Minibinder variants against a Mesorhizobium CPCC domain protein

A loop valine, contacted by two of the binder's helices, was the landmark of this site on the cysteine-rich CPCC domain-containing protein from Mesorhizobium. All complexes were modelled, and every outcome is a prediction rather than a measurement.

Target sequence: MHDRTACLACGKPLDDGAPTYPDVSGTLGECCAPTYDMLLEDGDACAFVDLDSGEPLSVAERRAIYDEHIAAGGRPTDSMARR

Starting minibinder, 94 residues: HILKLLLDLVDKKIDEQVAKIPVYEKYKDEVRNFLYEEIEDFVKNNASPGNIIKIFKKEFRAEADAAKEEAKKGPARPPVVLVLKVIKAVVKAL

Backbone model:
Amino acid sequence: MHDRTACLACGKPLDDGAPTYPDVSGTLGECCAPTYDMLLEDGDACAFVDLDSGEPLSVAERRAIYDEHIAAGGRPTDSMARR
Amino acid sequence: HILKLLLDLVDKKIDEQVAKIPVYEKYKDEVRNFLYEEIEDFVKNNASPGNIIKIFKKEFRAEADAAKEEAKKGPARPPVVLVLKVIKAVVKAL
């Protein structure tokens, strides 16, 4: 959570300003972060939750996030890692 | 002495969160192991006897707040949110 010197999954170094995605034991880089098309996948293995309530995002909520990304000119395979 | 207190409180708060929202059941061991390691490292690195509880609350509250701001940038994964909720509950209980 507070250790972001390298991508947790692959070990690629993360410099200041690199896009990141939080994980439980550290930080994922753009290389390993989830992509927007994963919002459309079924199954608990790719579950996403609401930050405030902690409840799983509904299919409609996941679709809305995906559609907003596409409408803004994004691609399905874009990384969710953010600056 | 202080280590046991913190770890017991983490276990209690994890169980409470899992009871509220069952999706976290499959992540509880991962979250427990992570928080155990973080707290063990904290206790080792803060050998000063004085205000260790006050230091714990300040540092873990700050980390939880920063992690929450990062998580607001996109959809969040269950174990990340469980860690945040447990940290806040532990800090509040101290």

That valine, target Val24, met Glu30 and Phe34 from binder helix 2 and Pro79 and Val83 from helix 4. Helix 3 lay against target Leu51, and the binder loop after it ran alongside target Phe48 and Val49. Each trial was compared with the parent sequence, meaning the best design up to that point.

Trial 1, K73Y, ranked level with the parent sequence and was not kept. At the end of helix 3, tyrosine preserved lysine's packing and backbone hydrogen bond with target Arg82 but lost the bond to the backbone of Arg83, which therefore seemed dispensable.

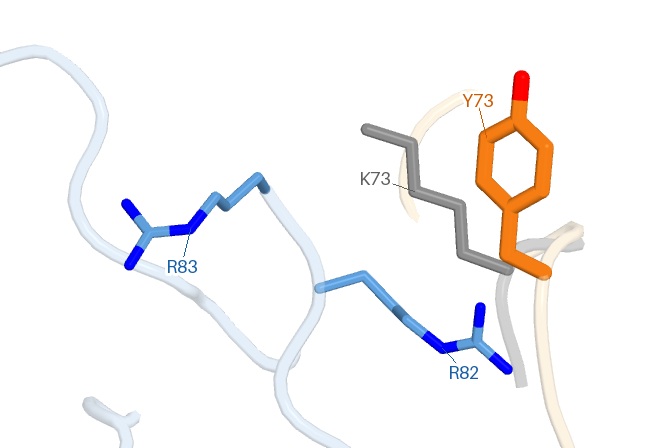
K73Y beside target Arg82 and Arg83, with the old side chain gray, the new one orange and target residues blue. Each close-up shows one of several predicted models, with close polar atoms joined by dashes; a bond that most other predictions lack is treated as absent in the text.

In trial 2, K85G was predicted to diminish binding sharply. The helix 4 lysine had only grazed target Asp52, Ser53 and Gly54, yet the variant could not be placed reliably. Glycine's flexibility may have destabilized the helix.

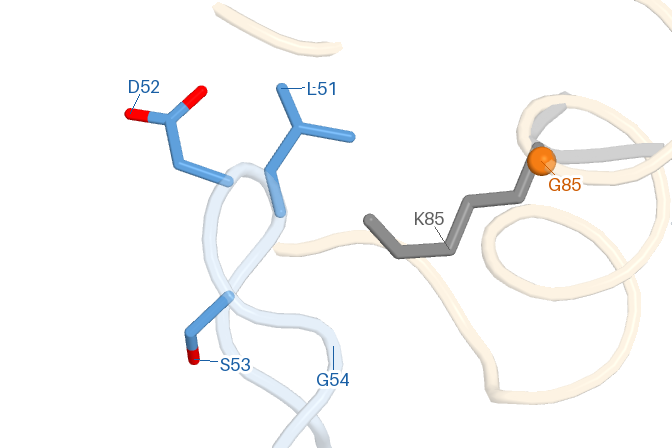
K85G laid onto the parent's pose, near target Leu51 to Gly54.

Trial 3, K85F, ranked higher and was carried forward. Phenylalanine rested against target Ser53 and Gly54, where lysine had made little contact. Glycine leaves the target's backbone exposed, which probably suited a flat ring.

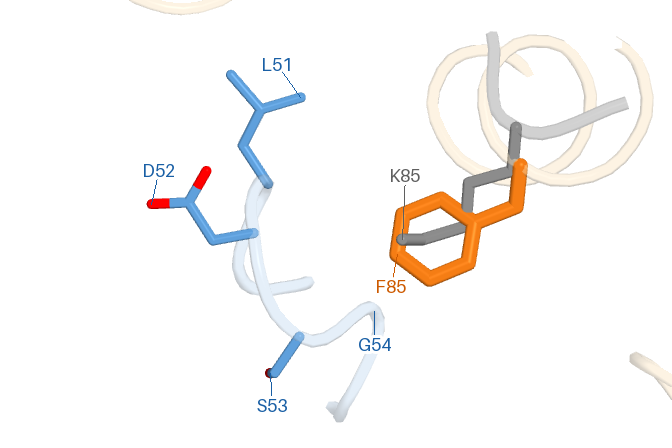
K85F beside target Asp52, Ser53 and Gly54.

With V81T, trial 4 ranked far lower. Valine in helix 4 had nestled against target Val49 and Leu51, and threonine gave no dependable complex. The two are similar in shape, so the likely cost was putting a hydroxyl into a hydrophobic contact.

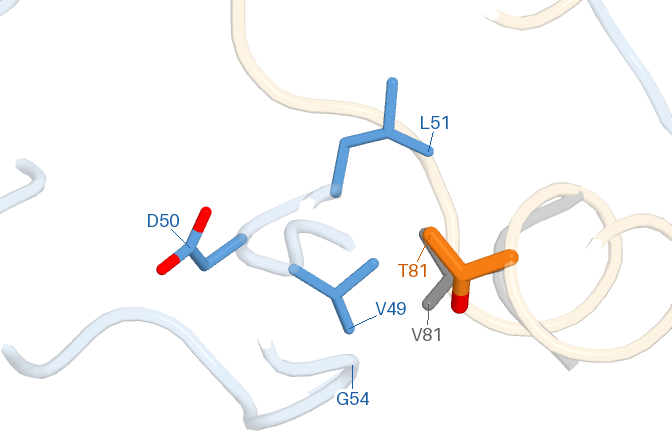
V81T near target Val49 and Leu51.

Trial 5 combined R77M+V83A and was predicted to diminish binding greatly. Arg77 in the binder loop had lain against target Tyr21 and Phe48 and hydrogen-bonded to the backbone of Ala45 and Ala47, while binder Val83 touched target Val24. The variant's placement was uncertain. Methionine cannot donate those bonds and alanine has less reach, but this trial could not separate the effects.

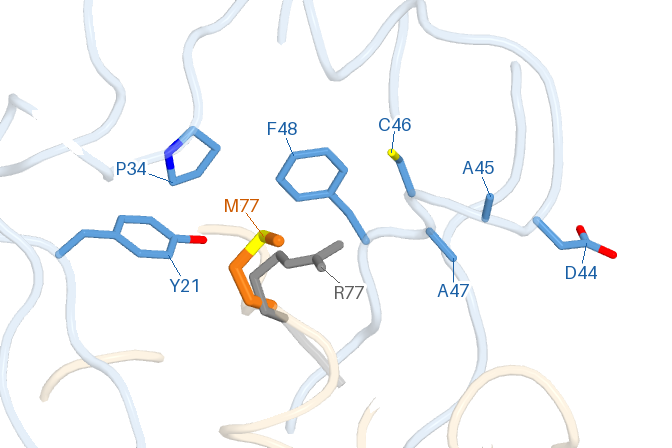
R77M near target Tyr21, Ala45, Ala47 and Phe48.

A67R, in trial 6, was predicted to boost binding and joined the parent sequence. Alanine in helix 3 had made no lasting target contact, whereas arginine hydrogen-bonded to the backbone of target Val24. Its length apparently let it bridge the gap.

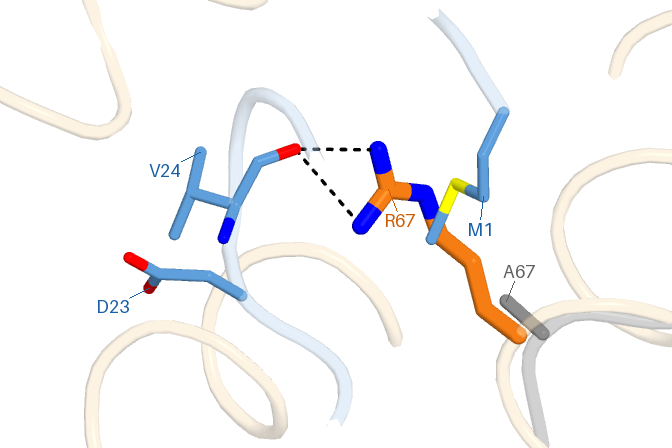
A67R near target Met1, Asp23 and Val24.

Trial 7, A76V, ranked higher and was retained. This loop position kept its backbone-to-backbone hydrogen bond with target Val49. Nearby, the backbones of binder Glu70 and Pro75 gained bonds to target Arg82, though some packing on target Leu39 and Leu51 was lost. Branched valine may have steadied the loop in an extended shape.

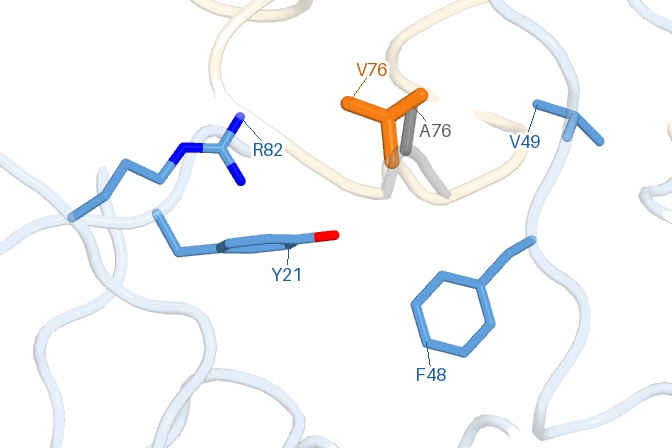
A76V among target Tyr21, Phe48, Val49 and Arg82.

Trial 8 made V83A alone and ranked lower. Alanine scarcely reached target Val24, suggesting that valine's bulk supplied useful hydrophobic contact. The drop was smaller than in trial 5, although the parent sequence had since changed.

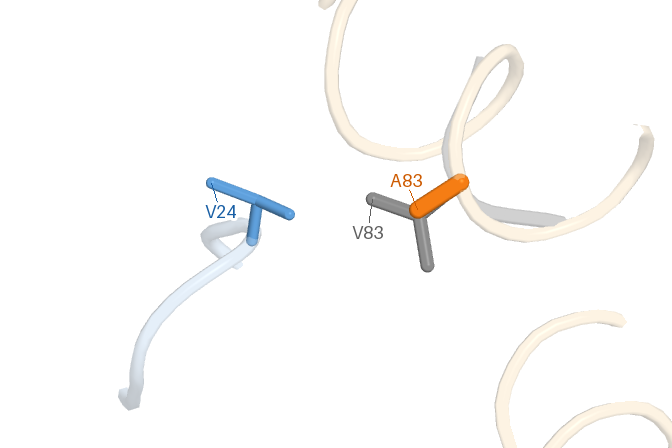
V83A beside target Val24.

In trial 9, K73R was predicted to diminish binding. Lysine had leaned on target Arg82 and Arg83; arginine hydrogen-bonded to both but packed only against Arg82. Binder Glu70 and Pro75 lost their backbone bonds to that residue, so the new bonds may have displaced more useful ones.

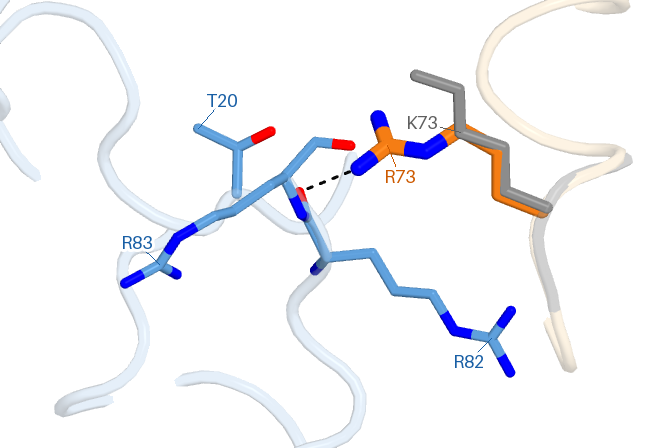
K73R near target Thr20, Arg82 and Arg83.

Trial 10, K72L+P79T, ranked far lower. Position 72 still touched target Leu51 and position 79 still touched target Val24, although binder Pro75 lost its bond to target Arg82. The contacts did not explain so large a drop. Proline may have shaped the start of helix 4, but neither mutation was tested alone.

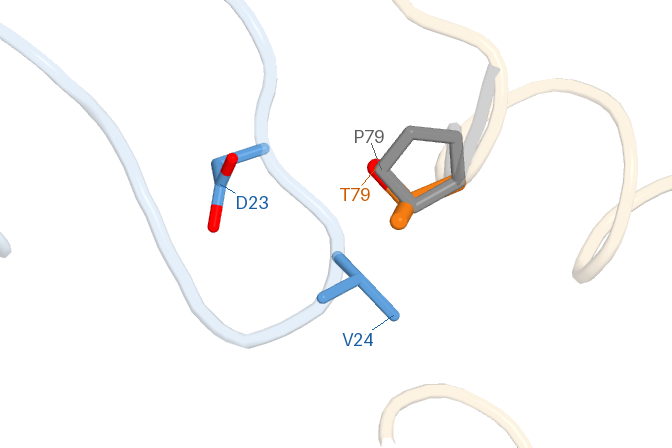
P79T beside target Asp23 and Val24.

For R67S+A71E, trial 11 predicted greatly diminished binding. Binder Arg67 had hydrogen-bonded to target His2 and Val24, and binder Ala71 had sat against target Leu51. No reliable arrangement emerged for the variant. Serine's short reach, glutamate's charge beside a leucine, or both could have been responsible.

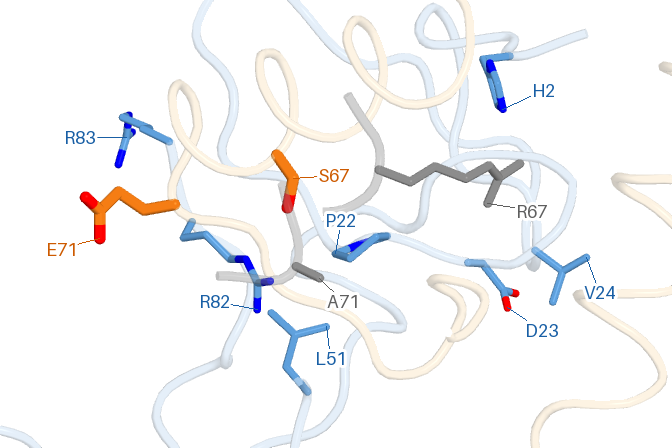
R67S+A71E laid onto the parent's pose, near target His2, Val24 and Leu51.

Trial 12, R77N, left the ranking essentially unchanged and was not adopted. Asparagine gave up arginine's contacts with target Ala45, Cys46 and Phe48, but kept the bond to the Ala47 backbone and added one to Tyr21. Hydrogen bonding thus seemed more important here than positive charge.

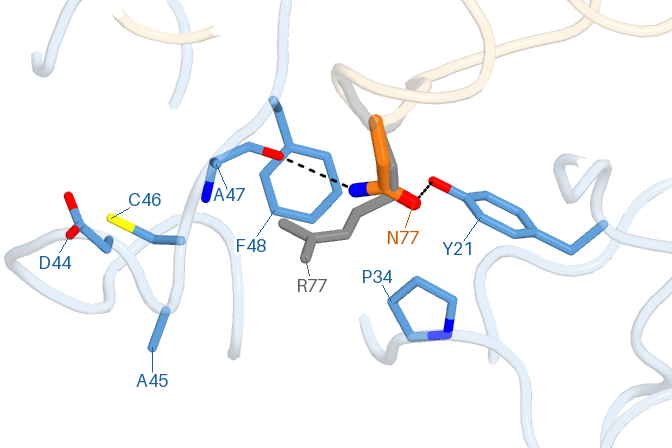
R77N near target Tyr21 and Ala45 to Phe48.

Y24W ranked lower in trial 13. Tyrosine in helix 2 had hydrogen-bonded to the backbone of target Gly54, while tryptophan only rested against it, and binder Val83 lost contact with target Val24. The larger ring may have shifted the binder on the site.

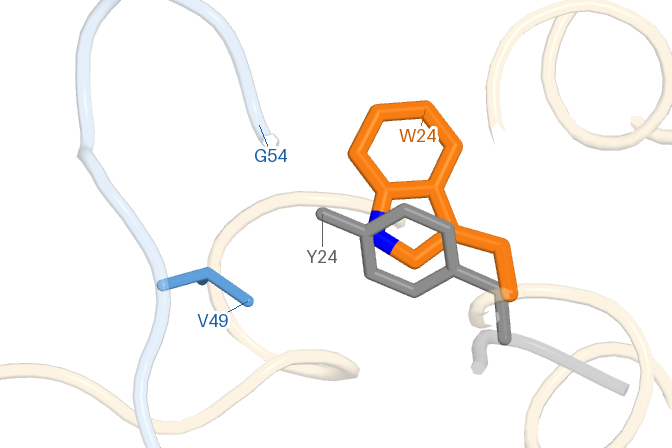
Y24W near target Val49 and Gly54.

Trial 14, Y24F+L84I, was predicted to boost binding, and both mutations were kept. Phenylalanine lost the bond to target Gly54 and only brushed it, while isoleucine in helix 4, like leucine, hardly touched target Leu51. Elsewhere, binder Tyr27 and Arg67 gained bonds to the backbones of target Asp44 and Asp23, respectively. The benefit may have been indirect and could not be assigned to either mutation.

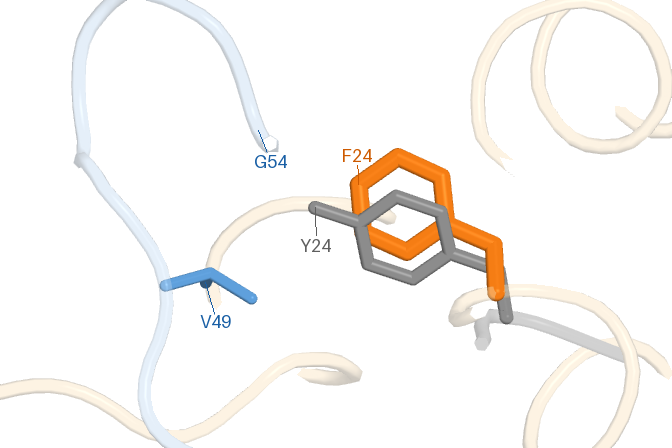
Y24F near target Val49 and Gly54.

In trial 15, I21D ranked far lower. The binder's loop isoleucine had covered target Gly54, whereas aspartate only skimmed Gly54, Glu55 and Pro56. The salt bridge from binder Lys68 to target Asp52 also disappeared. A negative charge probably suited this acidic stretch poorly.

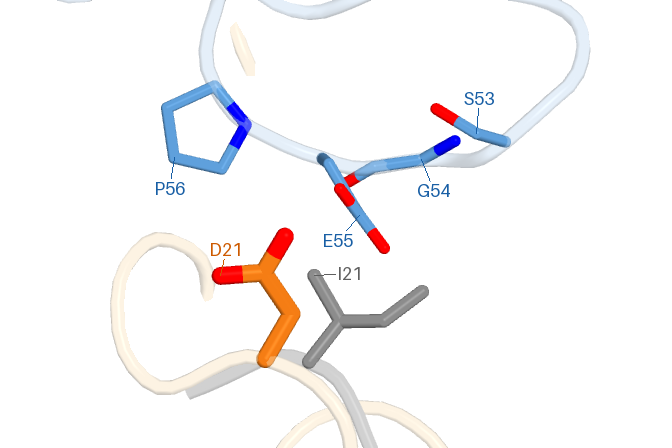
I21D beside target Ser53 to Pro56.

R67N was predicted to diminish binding in trial 16. Arginine's hydrogen bonds to target His2 and the backbone of Asp23 and Val24 gave way to no persistent contact. Asparagine is also polar, but was presumably too short.

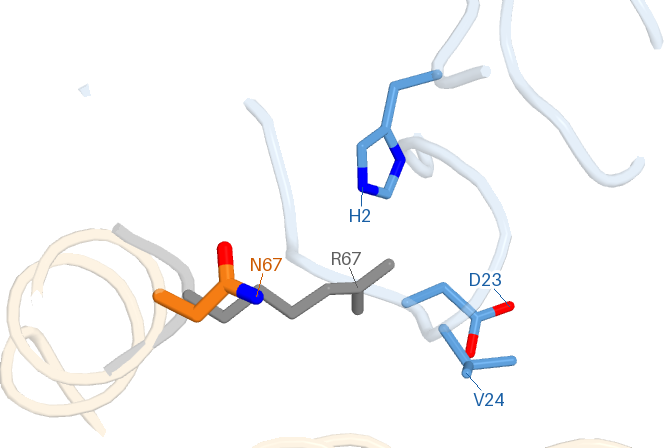
R67N near target His2, Asp23 and Val24.

Trial 17, A71I+K73A, ranked far lower. Isoleucine kept the contact with target Leu51 and added Pro22, while alanine lost lysine's packing against target Arg82 and Arg83, making only a backbone bond to Arg82. Binder Glu70 and Pro75 lost their own bonds to that arginine. Crowding at 71 or lost support at 73 could account for the result.

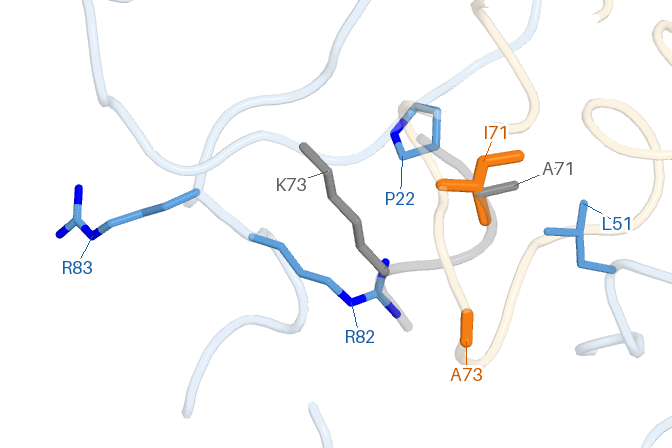
A71I+K73A near target Pro22, Leu51, Arg82 and Arg83.

With K73D, trial 18 ranked lower. Despite its complementary charge, aspartate made only marginal contact with target Arg82, where lysine had lain along both Arg82 and Arg83. Packing from a longer side chain appeared to matter more than charge.

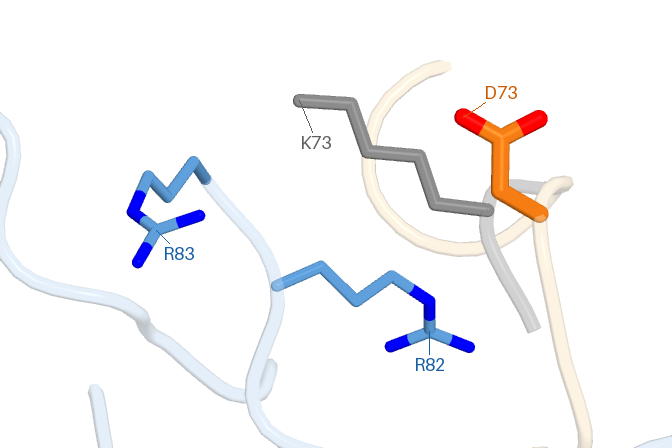
K73D beside target Arg82 and Arg83.

The best design came from trial 14, carried Y24F+A67R+A76V+L84I+K85F, and ranked far higher than the start, with a confidently predicted interface.

Final sequence: HILKLLLDLVDKKIDEQVAKIPVFEKYKDEVRNFLYEEIEDFVKNNASPGNIIKIFKKEFRAEADARKEEAKKGPVRPPVVLVIFVIKAVVKAL

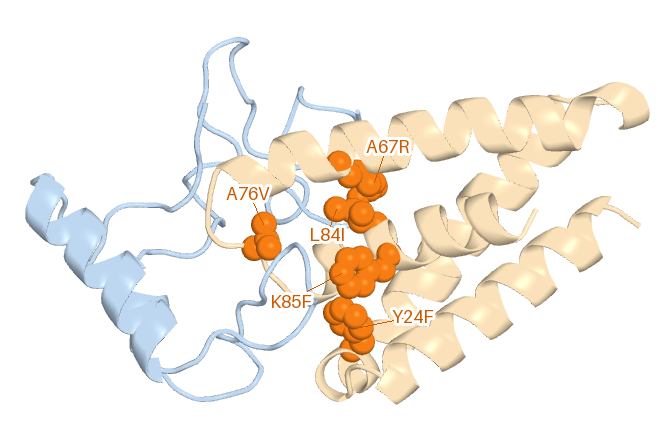
The final complex, with the target pale blue, the binder pale orange and side chains that differ from the start as orange spheres.

The predictions favored a binder that covered the target's loops with nonpolar side chains. Binder Val81 met target Val49 and Leu51, binder Val83 met target Val24, and binder Ile21 and an aromatic residue at 85 lay against target Gly54. Binder Ala71 and Pro79 also belonged to this surface, though they were changed only in double mutants. Polar contacts were favored from a long hydrogen-bond donor at 67, reaching target His2, Asp23 and Val24, and from arginine or asparagine at 77, bonding to the backbone of target Ala47. Valine was preferred to alanine at 76, where the backbone paired with target Val49. Lysine suited position 73 beside target Arg82, with tyrosine its equal in the starting design.

The predictions disfavored polar replacements at binder positions 21 and 81, glycine at 85, shorter side chains at 67 and 83, tryptophan at 24, and arginine or aspartate at 73.